# Nanobody variants against uroporphyrin-III C-methyltransferase

The surface covered by this nanobody was a patch of loops flanked by helices on bacterial uroporphyrin-III C-methyltransferase. It combined two tryptophans, a tyrosine and several aliphatic side chains with many charged and polar residues. Every structure and every effect on binding described here was computed, and none was measured.

Target sequence: MFITKRVYEEPDKKDGIRVLVDRLWPRGLKKEEAGIDYWMKEIAPGNDLRKWFAHREERWEGFKSRYYEELKEKEELLKQLMDLGKGKKVTLLYAAKDEQRNNAQALLKVLKTK

Starting nanobody sequence: QVQLQESGGGLVQPGGSLRLSCAASGFTDEVMIDSWVRQAPGEGREWVSDINWNDDDTFYADSVKGRFTIARDNVKNTLYLLMDSLKSDDTAVYYCARLTISGGILLTVSRHWGQGTQVTVSS

Predicted complex (target, then binder):
């Protein structure tokens, strides 16, 4: 089972396995960073796509489409993430302020279609 | 065995300055973040400052901003905290901490602590 959570929110025992799915390490984490179990930076959108999107709402549909194309070439990464989630909860962590239009939400949608 | 060892603490008057050092040894994993954290008597740990290994960005708690400077020397593998304009509220045991990563596709994140150095600000 997969969920998303903003990395700056308080870690919870119910989060299960906590996987950061951003390419860049979050700035200004004020709590012990040991709450992140894994960092899967290679599954994140490429730098060009991340910079083009820049969290602009009007670009969200285009961002999803291009990110889904990137993920087609990352089937081994997706398989490892799916295997991690077998019989366990996995929380996908992200830094973006927009909780609805971010890379973790797009990744979650792909994981649910597998 | 990995080791972080702080030094440079001591007794200082209000308004004084200190430089803390943290010597790192035995680390083979990639370093991501070095930090200073402090703990006053009877209180929880308080984050003081971070420095990111990759881009040298620095971050400070509001309580120390403008007075403390975090720095590192990659050649000497040493982290510093330059403390100016010290106040009695800065009295604490100061710890350095290091965040490392290892592995391939799923990077494992590990946190390491030093033993601490006492800073006492008293007239």
């Amino acid at each position: 089972m997969f969920i998303t959570k903003r990395v700056y929110e308080e870690p919870d025992k119910k989060d299960g396995i906590r996987v950061l799915v951003d390419r860049l390490w979050p700035r200004g984490l004020k709590k012990e960073e040991a709450g992140i179990d894994y960092w899967m930076k290679e599954i994140a959108p490429g730098n060009d796509l991340r910079k083009w999107f820049a969290h602009r709402e009007e670009r969200w549909e285009g961002f999803k489409s291009r990110y889904y194309e990137e993920l087609k070439e990352k089937e081994e990464l997706l398989k490892q993430l799916m295997d991690l989630g077998k019989g366990k909860k996995v929380t996908l962590l992200y830094a973006a302020k927009d909780e609805q239009r971010n890379n973790a939400q797009a990744l979650l949608k792909v994981l649910k279609t597998k | 065995q990995v080791q972080l060892q702080e030094s440079g603490g001591g007794l200082v008057q209000p308004g004084g300055s200190l430089r803390l050092s943290c010597a790192a040894s035995g680390f083979t994993d990639e370093v991501m973040i070095d930090s200073w954290v402090r703990q006053a008597p009877g209180e929880g740990r308080e984050w003081v400052s971070d420095i990111n290994w990759n881009d040298d960005d620095t971050f400070y708690a509001d309580s120390v901003k403008g007075r403390f400077t975090i720095a590192r020397d990659n050649v000497k593998n040493t982290l510093y905290l330059l403390m100016d304009s010290l106040k009695s509220d800065d009295t604490a045991v100061y710890y350095c901490a290091r965040l490392t990563i290892s592995g391939g596709i799923l990077l494992t994140v590990s946190r390491h602590w030093g033993q601490g150095t006492q800073v006492t600000v008293s007239s």

Residues are numbered sequentially along each chain, without an antibody numbering scheme. Each variant was built on and compared with the reference, meaning the best design up to that point. The starting nanobody, the first reference, could not be placed on the target with confidence.

## 1. R111E

This replacement reversed the charge of R111 in CDR3, a residue with no assignable contacts. It was expected to reduce affinity, and the starting design remained the reference. The variant had no reliable binding mode either, so no contact could explain the decline.

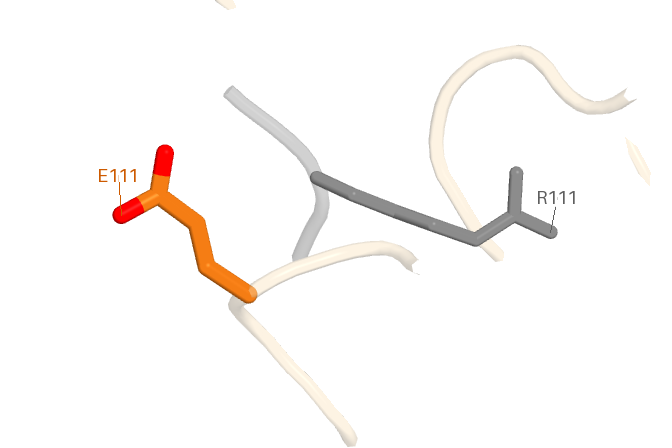
R111E, with the old binder laid onto the new pose, the old side chain gray and the new one orange; target residues, otherwise blue, were too distant to draw. Only one of the repeated predictions is pictured each time, with dashes for its possible hydrogen bonds; the discussion ignores those that don't recur across predictions.

## 2. I105Y

Tyrosine replaced I105, another CDR3 residue whose partners were unknown. Predicted affinity was essentially unchanged, and isoleucine stayed. The placement remained uncertain, so the result said little about how an aromatic ring suited this position.

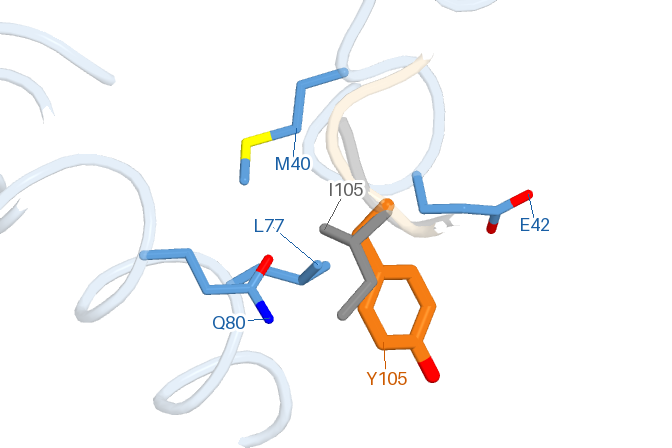
I105Y with target residues M40, E42, L77 and Q80.

## 3. N54E/R111Y

N54 in CDR2 became acidic, while R111 in CDR3 became neutral and aromatic; neither had defined contacts beforehand. The pair was expected to enhance affinity, and this variant became the reference.

The nanobody now had a credible pose, in which E54 formed a salt bridge with target K41 and Y111 lay against target K31 and E32. Adding a negative charge and removing a positive one plausibly suited this largely basic surface, although the two contributions could not be separated.

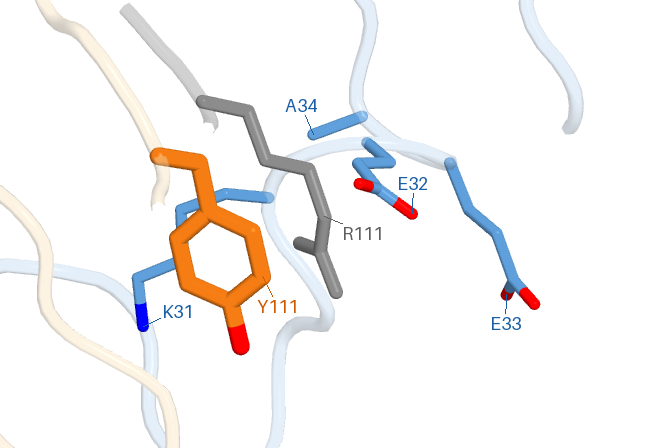
R111Y with target residues K31, E32, E33 and A34.

## 4. Y111E

Glutamate took the place of the tyrosine resting on target K31 and E32. A large reduction in affinity was predicted, so Y111 stayed. The complex could no longer be modelled reliably, even with E54 present. Loss of the ring's packing and repulsion from target E32 were both possible causes.

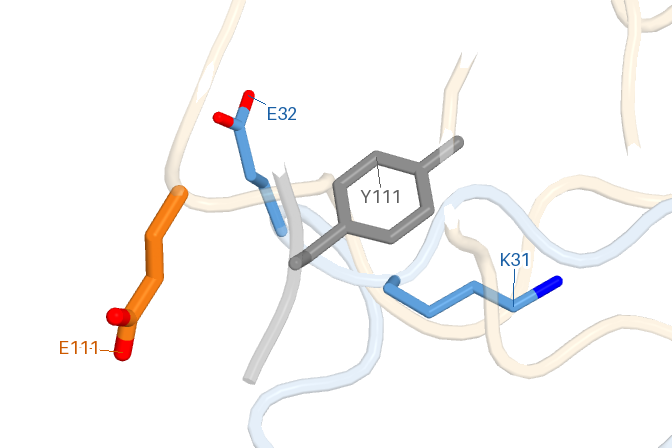
Y111E, with the variant laid onto the earlier design's pose, beside target K31 and E32.

## 5. I105Q

In the reference, I105 of CDR3 sat against target M40, L77 and Q80. Replacing it with glutamine was expected to leave affinity about the same, and the change was not kept.

Q105 still met target L77 and Q80 but not M40. Elsewhere, binder L99 left target K31, and binder W113 lost a hydrogen bond to target E32. This partly polar site apparently accommodated either side chain.

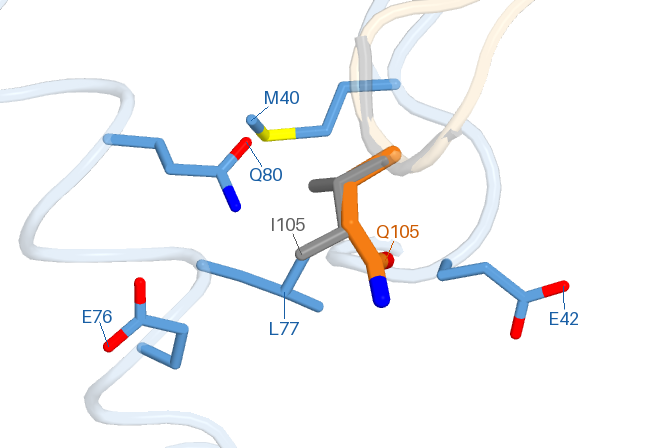
I105Q among target residues M40, E42, E76, L77 and Q80.

## 6. N52D

N52 in CDR2, which had no consistent target partner, was changed to the similarly shaped but charged aspartate. The replacement was expected to enhance affinity and was carried forward.

D52 formed a salt bridge with target R27, which also gained a salt bridge from binder D50 and packing from framework W47. Binder L99 lost its contact with target K31. The added negative charge probably helped settle the arginine against this face of the nanobody.

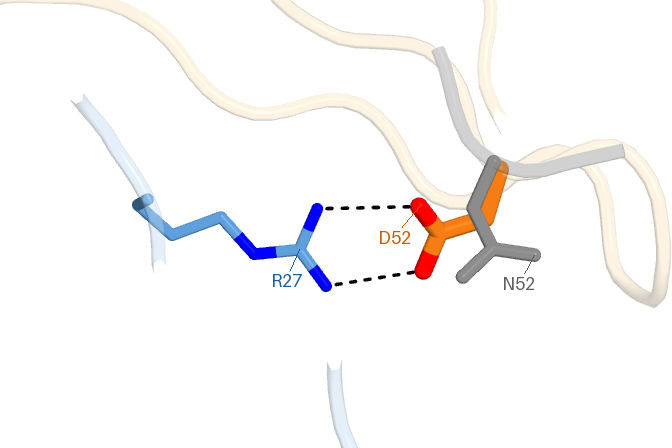
N52D with target residue R27.

## 7. Y111L

Y111, by now only grazing target K31, was replaced with leucine. Predicted affinity fell, and the reference stood. Both L111 and binder V109 packed against target K31, but the salt bridge from D52 to target R27 disappeared. Closer nonpolar contact with the lysine apparently did not make up for what was lost.

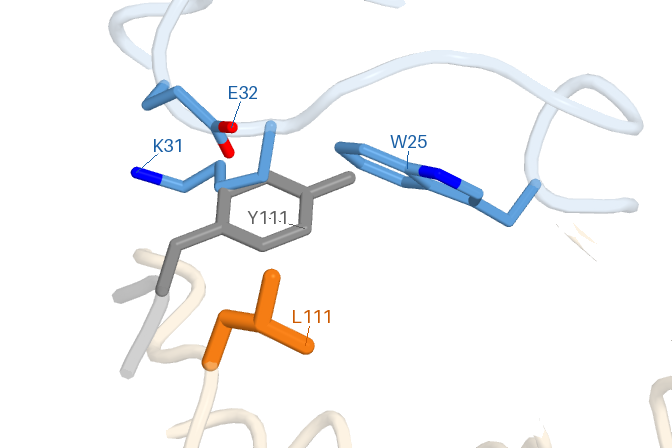
Y111L with target residues W25, K31 and E32.

## 8. Y111V

The smaller, branched valine was substituted for the same tyrosine at the edge of target K31. It was expected to reduce affinity and was set aside. V111 did pack against the lysine, so the contacts did not explain the loss. Together with leucine, it suggested that aliphatic packing alone was insufficient here.

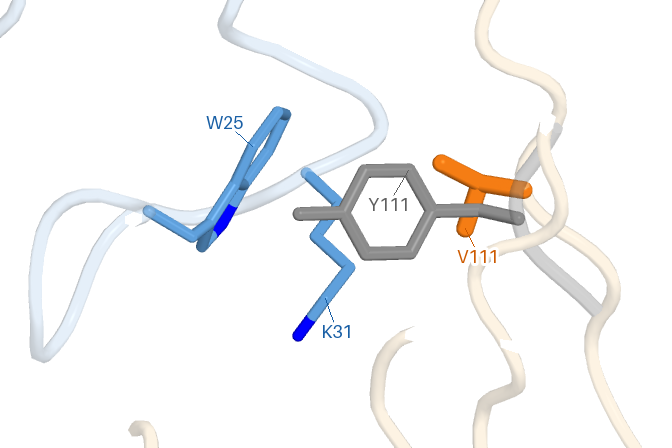
Y111V with target residues W25 and K31.

## 9. M32A

M32 in CDR1, which leaned on target W39, was shortened to alanine. Affinity was expected to rise, and the variant became the reference, now carrying M32A/N52D/N54E/R111Y.

A32 made only marginal contact with target W39, while binder T108 gained packing against target Y38. Removing bulk may have let CDR3 fit more comfortably. The predicted gain came despite loss of the bridge between D52 and target R27, suggesting that this particular pairing was dispensable.

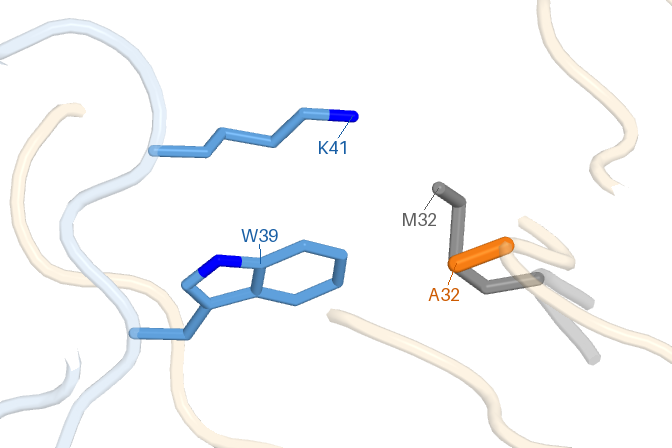
M32A with target residues W39 and K41.

## 10. Y111E

Glutamate was introduced at position 111 of the updated reference, where tyrosine lay against target K31. The replacement was expected to reduce affinity sharply and was rejected.

E111 found no stable partner, the nanobody shifted on the target, and binder D50 lost its salt bridge to target R27. Glutamate had now fared poorly in three backgrounds, consistent with a carboxylate being unwelcome near target E32.

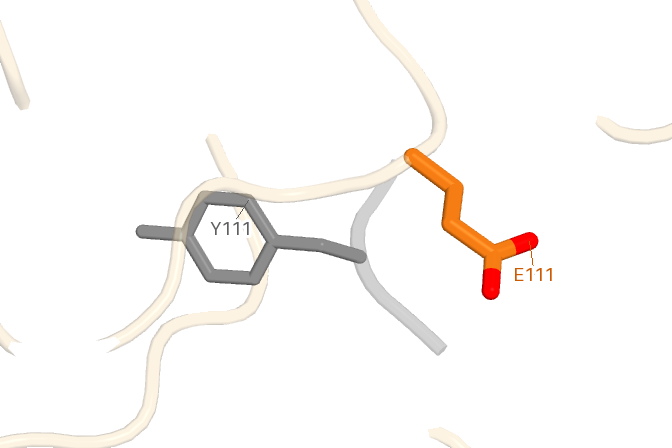
Y111E, with the old binder laid onto the new pose and no target residue near enough to draw.

## 11. S110V

Valine replaced S110, a CDR3 residue without a lasting target contact. The expected effect was lower affinity, so serine was retained. V110 did not engage the target either, yet binder W47 and D50 both lost their interactions with target R27. An indirect effect through the shape of CDR3 was possible, though the local contacts offered no explanation.

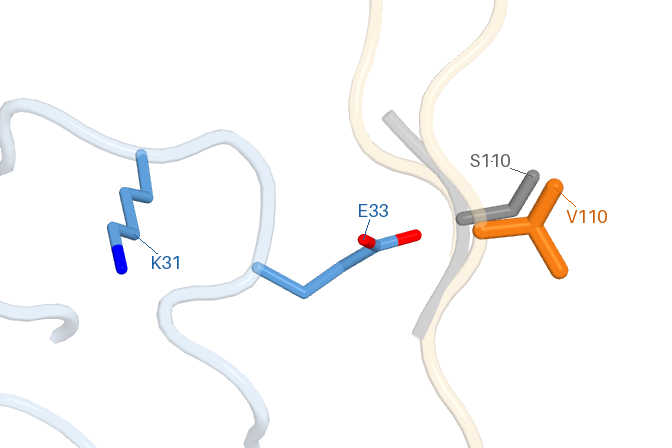
S110V with target residues K31 and E33.

## 12. F59D/L107V

F59 in CDR2 had packed against target R27. L107 in CDR3 had contacted target W39 and K41 and shared a backbone-to-backbone hydrogen bond with W39. Changing them to aspartate and valine was expected to reduce affinity greatly, and neither replacement was kept.

No dependable pose remained. The pair removed nonpolar surface from two parts of the interface at once, so the loss could not be assigned to either alone.

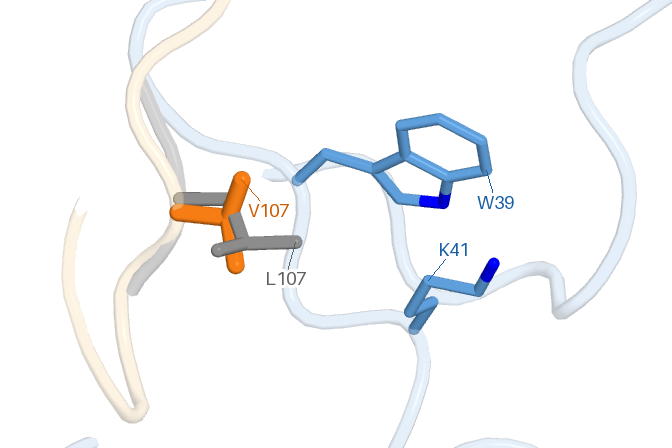
L107V with target residues W39 and K41.

## 13. I33N

I33 in CDR1 rested on target W25 and was exchanged for polar asparagine. Predicted affinity declined, leaving the reference unchanged.

N33 scarcely reached the tryptophan, and binder D50 lost its bridge to target R27. New contacts joined binder A32, E54 and D55 to target W39, N47 and K51, respectively, but did not compensate. Nonpolar cover for target W25 appeared to matter.

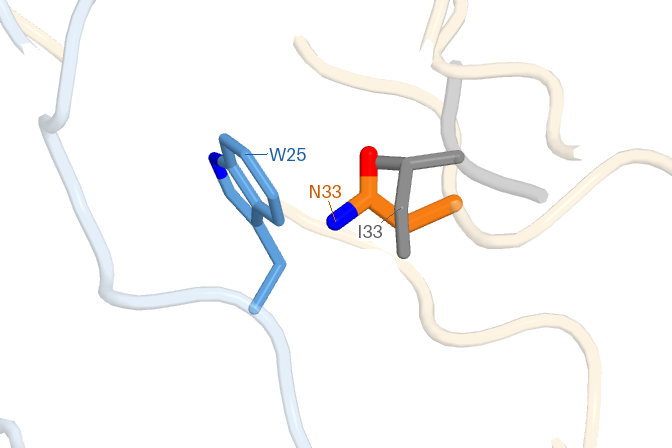
I33N with target residue W25.

## 14. F59Q

Glutamine replaced the CDR2 phenylalanine that lay against target R27. A steep drop in affinity was expected, and F59 stayed.

Q59 only brushed target L24 and R27. Binder D50 lost its salt bridge to that arginine, and T108 its packing against target Y38. A flexible amide probably could not provide the broad, flat support that the ring had given the arginine.

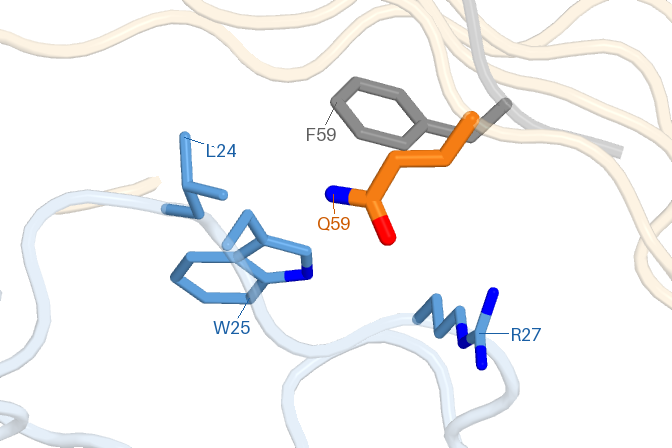
F59Q with target residues L24, W25 and R27.

## 15. V109P

V109 in CDR3, in contact with target W25 and W39, became proline. No appreciable change in affinity was predicted, and valine was kept. P109 packed against target W25 and I36, while binder T108 lost contact with target Y38. The loop seemed to tolerate another compact nonpolar residue, exchanging some contacts for others.

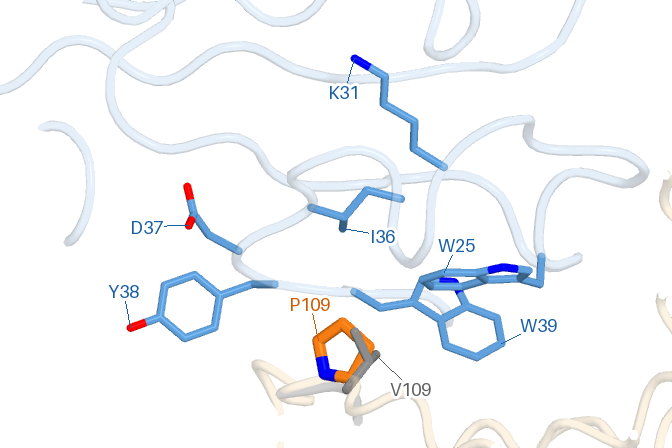
V109P with target residues W25, K31, I36, D37, Y38 and W39.

## 16. D50A

Alanine removed the carboxylate of D50 in CDR2, a salt-bridge partner of target R27. This was expected to reduce affinity and was not adopted. A50 made no persistent target contact, and no other interaction was seen to change. The simplest reading was that the charge pair itself contributed.

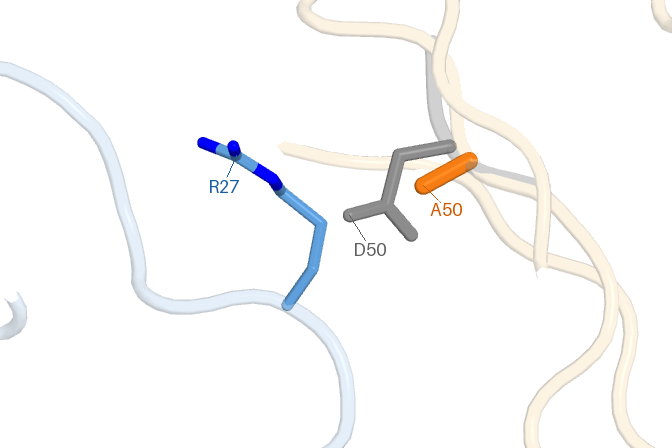
D50A with target residue R27.

## 17. F59L

Leucine replaced F59, keeping a hydrophobic side chain beside target R27 but removing the ring. Affinity was expected to fall substantially, so the reference stood.

L59 still packed against the arginine, so the presence of a contact did not account for the difference. Taken with the glutamine and aspartate variants, the result suggested a need for an aromatic face, perhaps for a cation–π interaction.

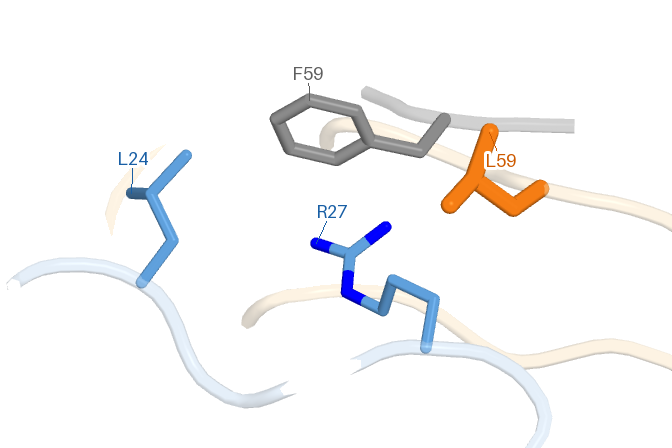
F59L with target residues L24 and R27.

## 18. Y111Q

Y111, packed against target K31, was changed to glutamine. The replacement was expected to enhance affinity, and the variant became the reference.

Q111 preserved the packing and added a hydrogen bond to the backbone of target K31. Binder A32 and F59 gained packing against target W39 and L24, respectively, and D57 formed a salt bridge with target K51. Glutamine resembles glutamate in shape, but its side chain is neutral and can donate a hydrogen bond. A donor with suitable reach may have been what set it apart from tyrosine, glutamate and the aliphatic residues.

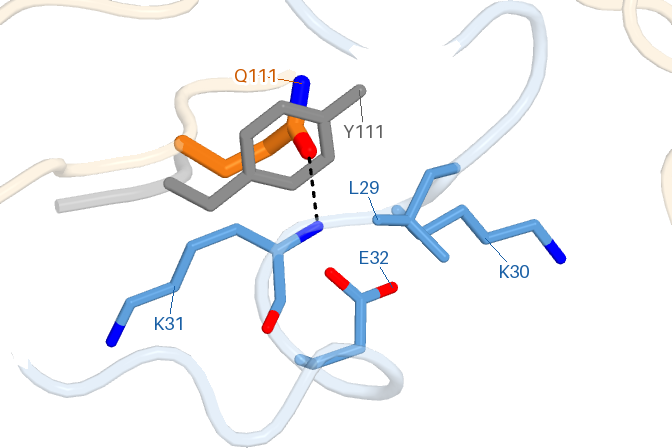
Y111Q with target residues L29, K30, K31 and E32.

## 19. L99W

L99 in CDR3, which touched both target W25 and W39, was enlarged to tryptophan. The variant was expected to reduce affinity severely, and leucine was retained.

W99 met target W25 and A34 but not W39. Binder A32 lost target W39, W47 lost target R27, and framework R45 gave up a salt bridge with target E32 while approaching the like-charged target K31. A hydrogen bond from D50 to the backbone of target G28 and a restored bridge from D52 to target R27 did not offset this. The bulky ring probably forced the interface to rearrange.

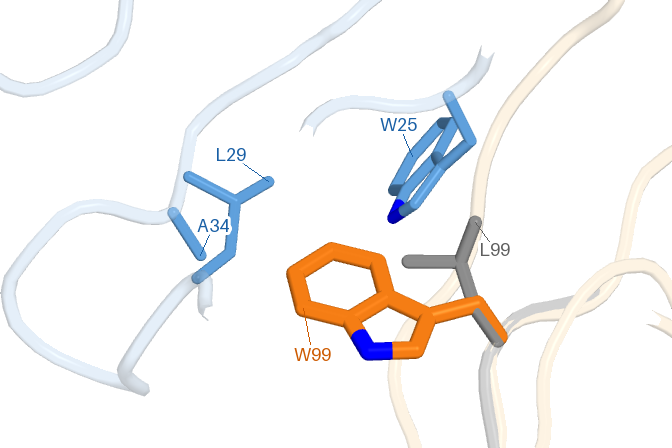
L99W, with the old binder laid onto the new pose, beside target W25, L29 and A34.

## The best design and what the predictions favored

The best design was variant 18, carrying M32A/N52D/N54E/R111Q relative to the start. Its predicted affinity was far higher than that of the starting nanobody, and its interface was modelled with confidence.

Final nanobody sequence: QVQLQESGGGLVQPGGSLRLSCAASGFTDEVAIDSWVRQAPGEGREWVSDIDWEDDDTFYADSVKGRFTIARDNVKNTLYLLMDSLKSDDTAVYYCARLTISGGILLTVSQHWGQGTQVTVSS

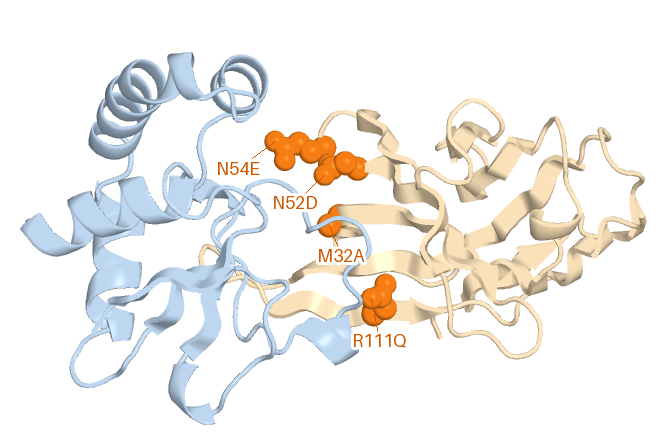
The whole final complex, with the target pale blue, the binder pale orange and the side chains that differ from the start shown as orange spheres.

The predictions favored a nonpolar center of moderate-sized side chains. Binder I33, L99 and V109 covered target W25, while L99, I101, L107 and V109 surrounded target W39, with L107 also bonding to its backbone. Beside them, alanine was preferred to methionine at binder position 32. Binder I105, L106 and T108 extended the packing over target Y38, M40 and a neighboring helix. Of these positions, 101, 106 and 108 were never varied, and 107 never alone.

Around that center, the models favored acidic partners for the target's basic residues. Target R27 was best served by aromatic F59 and acidic D50, with W47 alongside, and D52 helped even though its own salt bridge did not persist. Binder E54 paired with target R23 and K41, D55 with target K51, and D57 with target R50 and K51, although none of these pairings was tested in isolation. At binder position 111, the preferred residue was a neutral glutamine that reached the backbone of target K31.

Binder positions 105 and 109 allowed some variation without predicted gain. The replacements to avoid, by these predictions, were glutamate or an aliphatic residue at 111, loss of the ring at 59, tryptophan at 99, asparagine at 33, valine at 110 and removal of the acid at 50.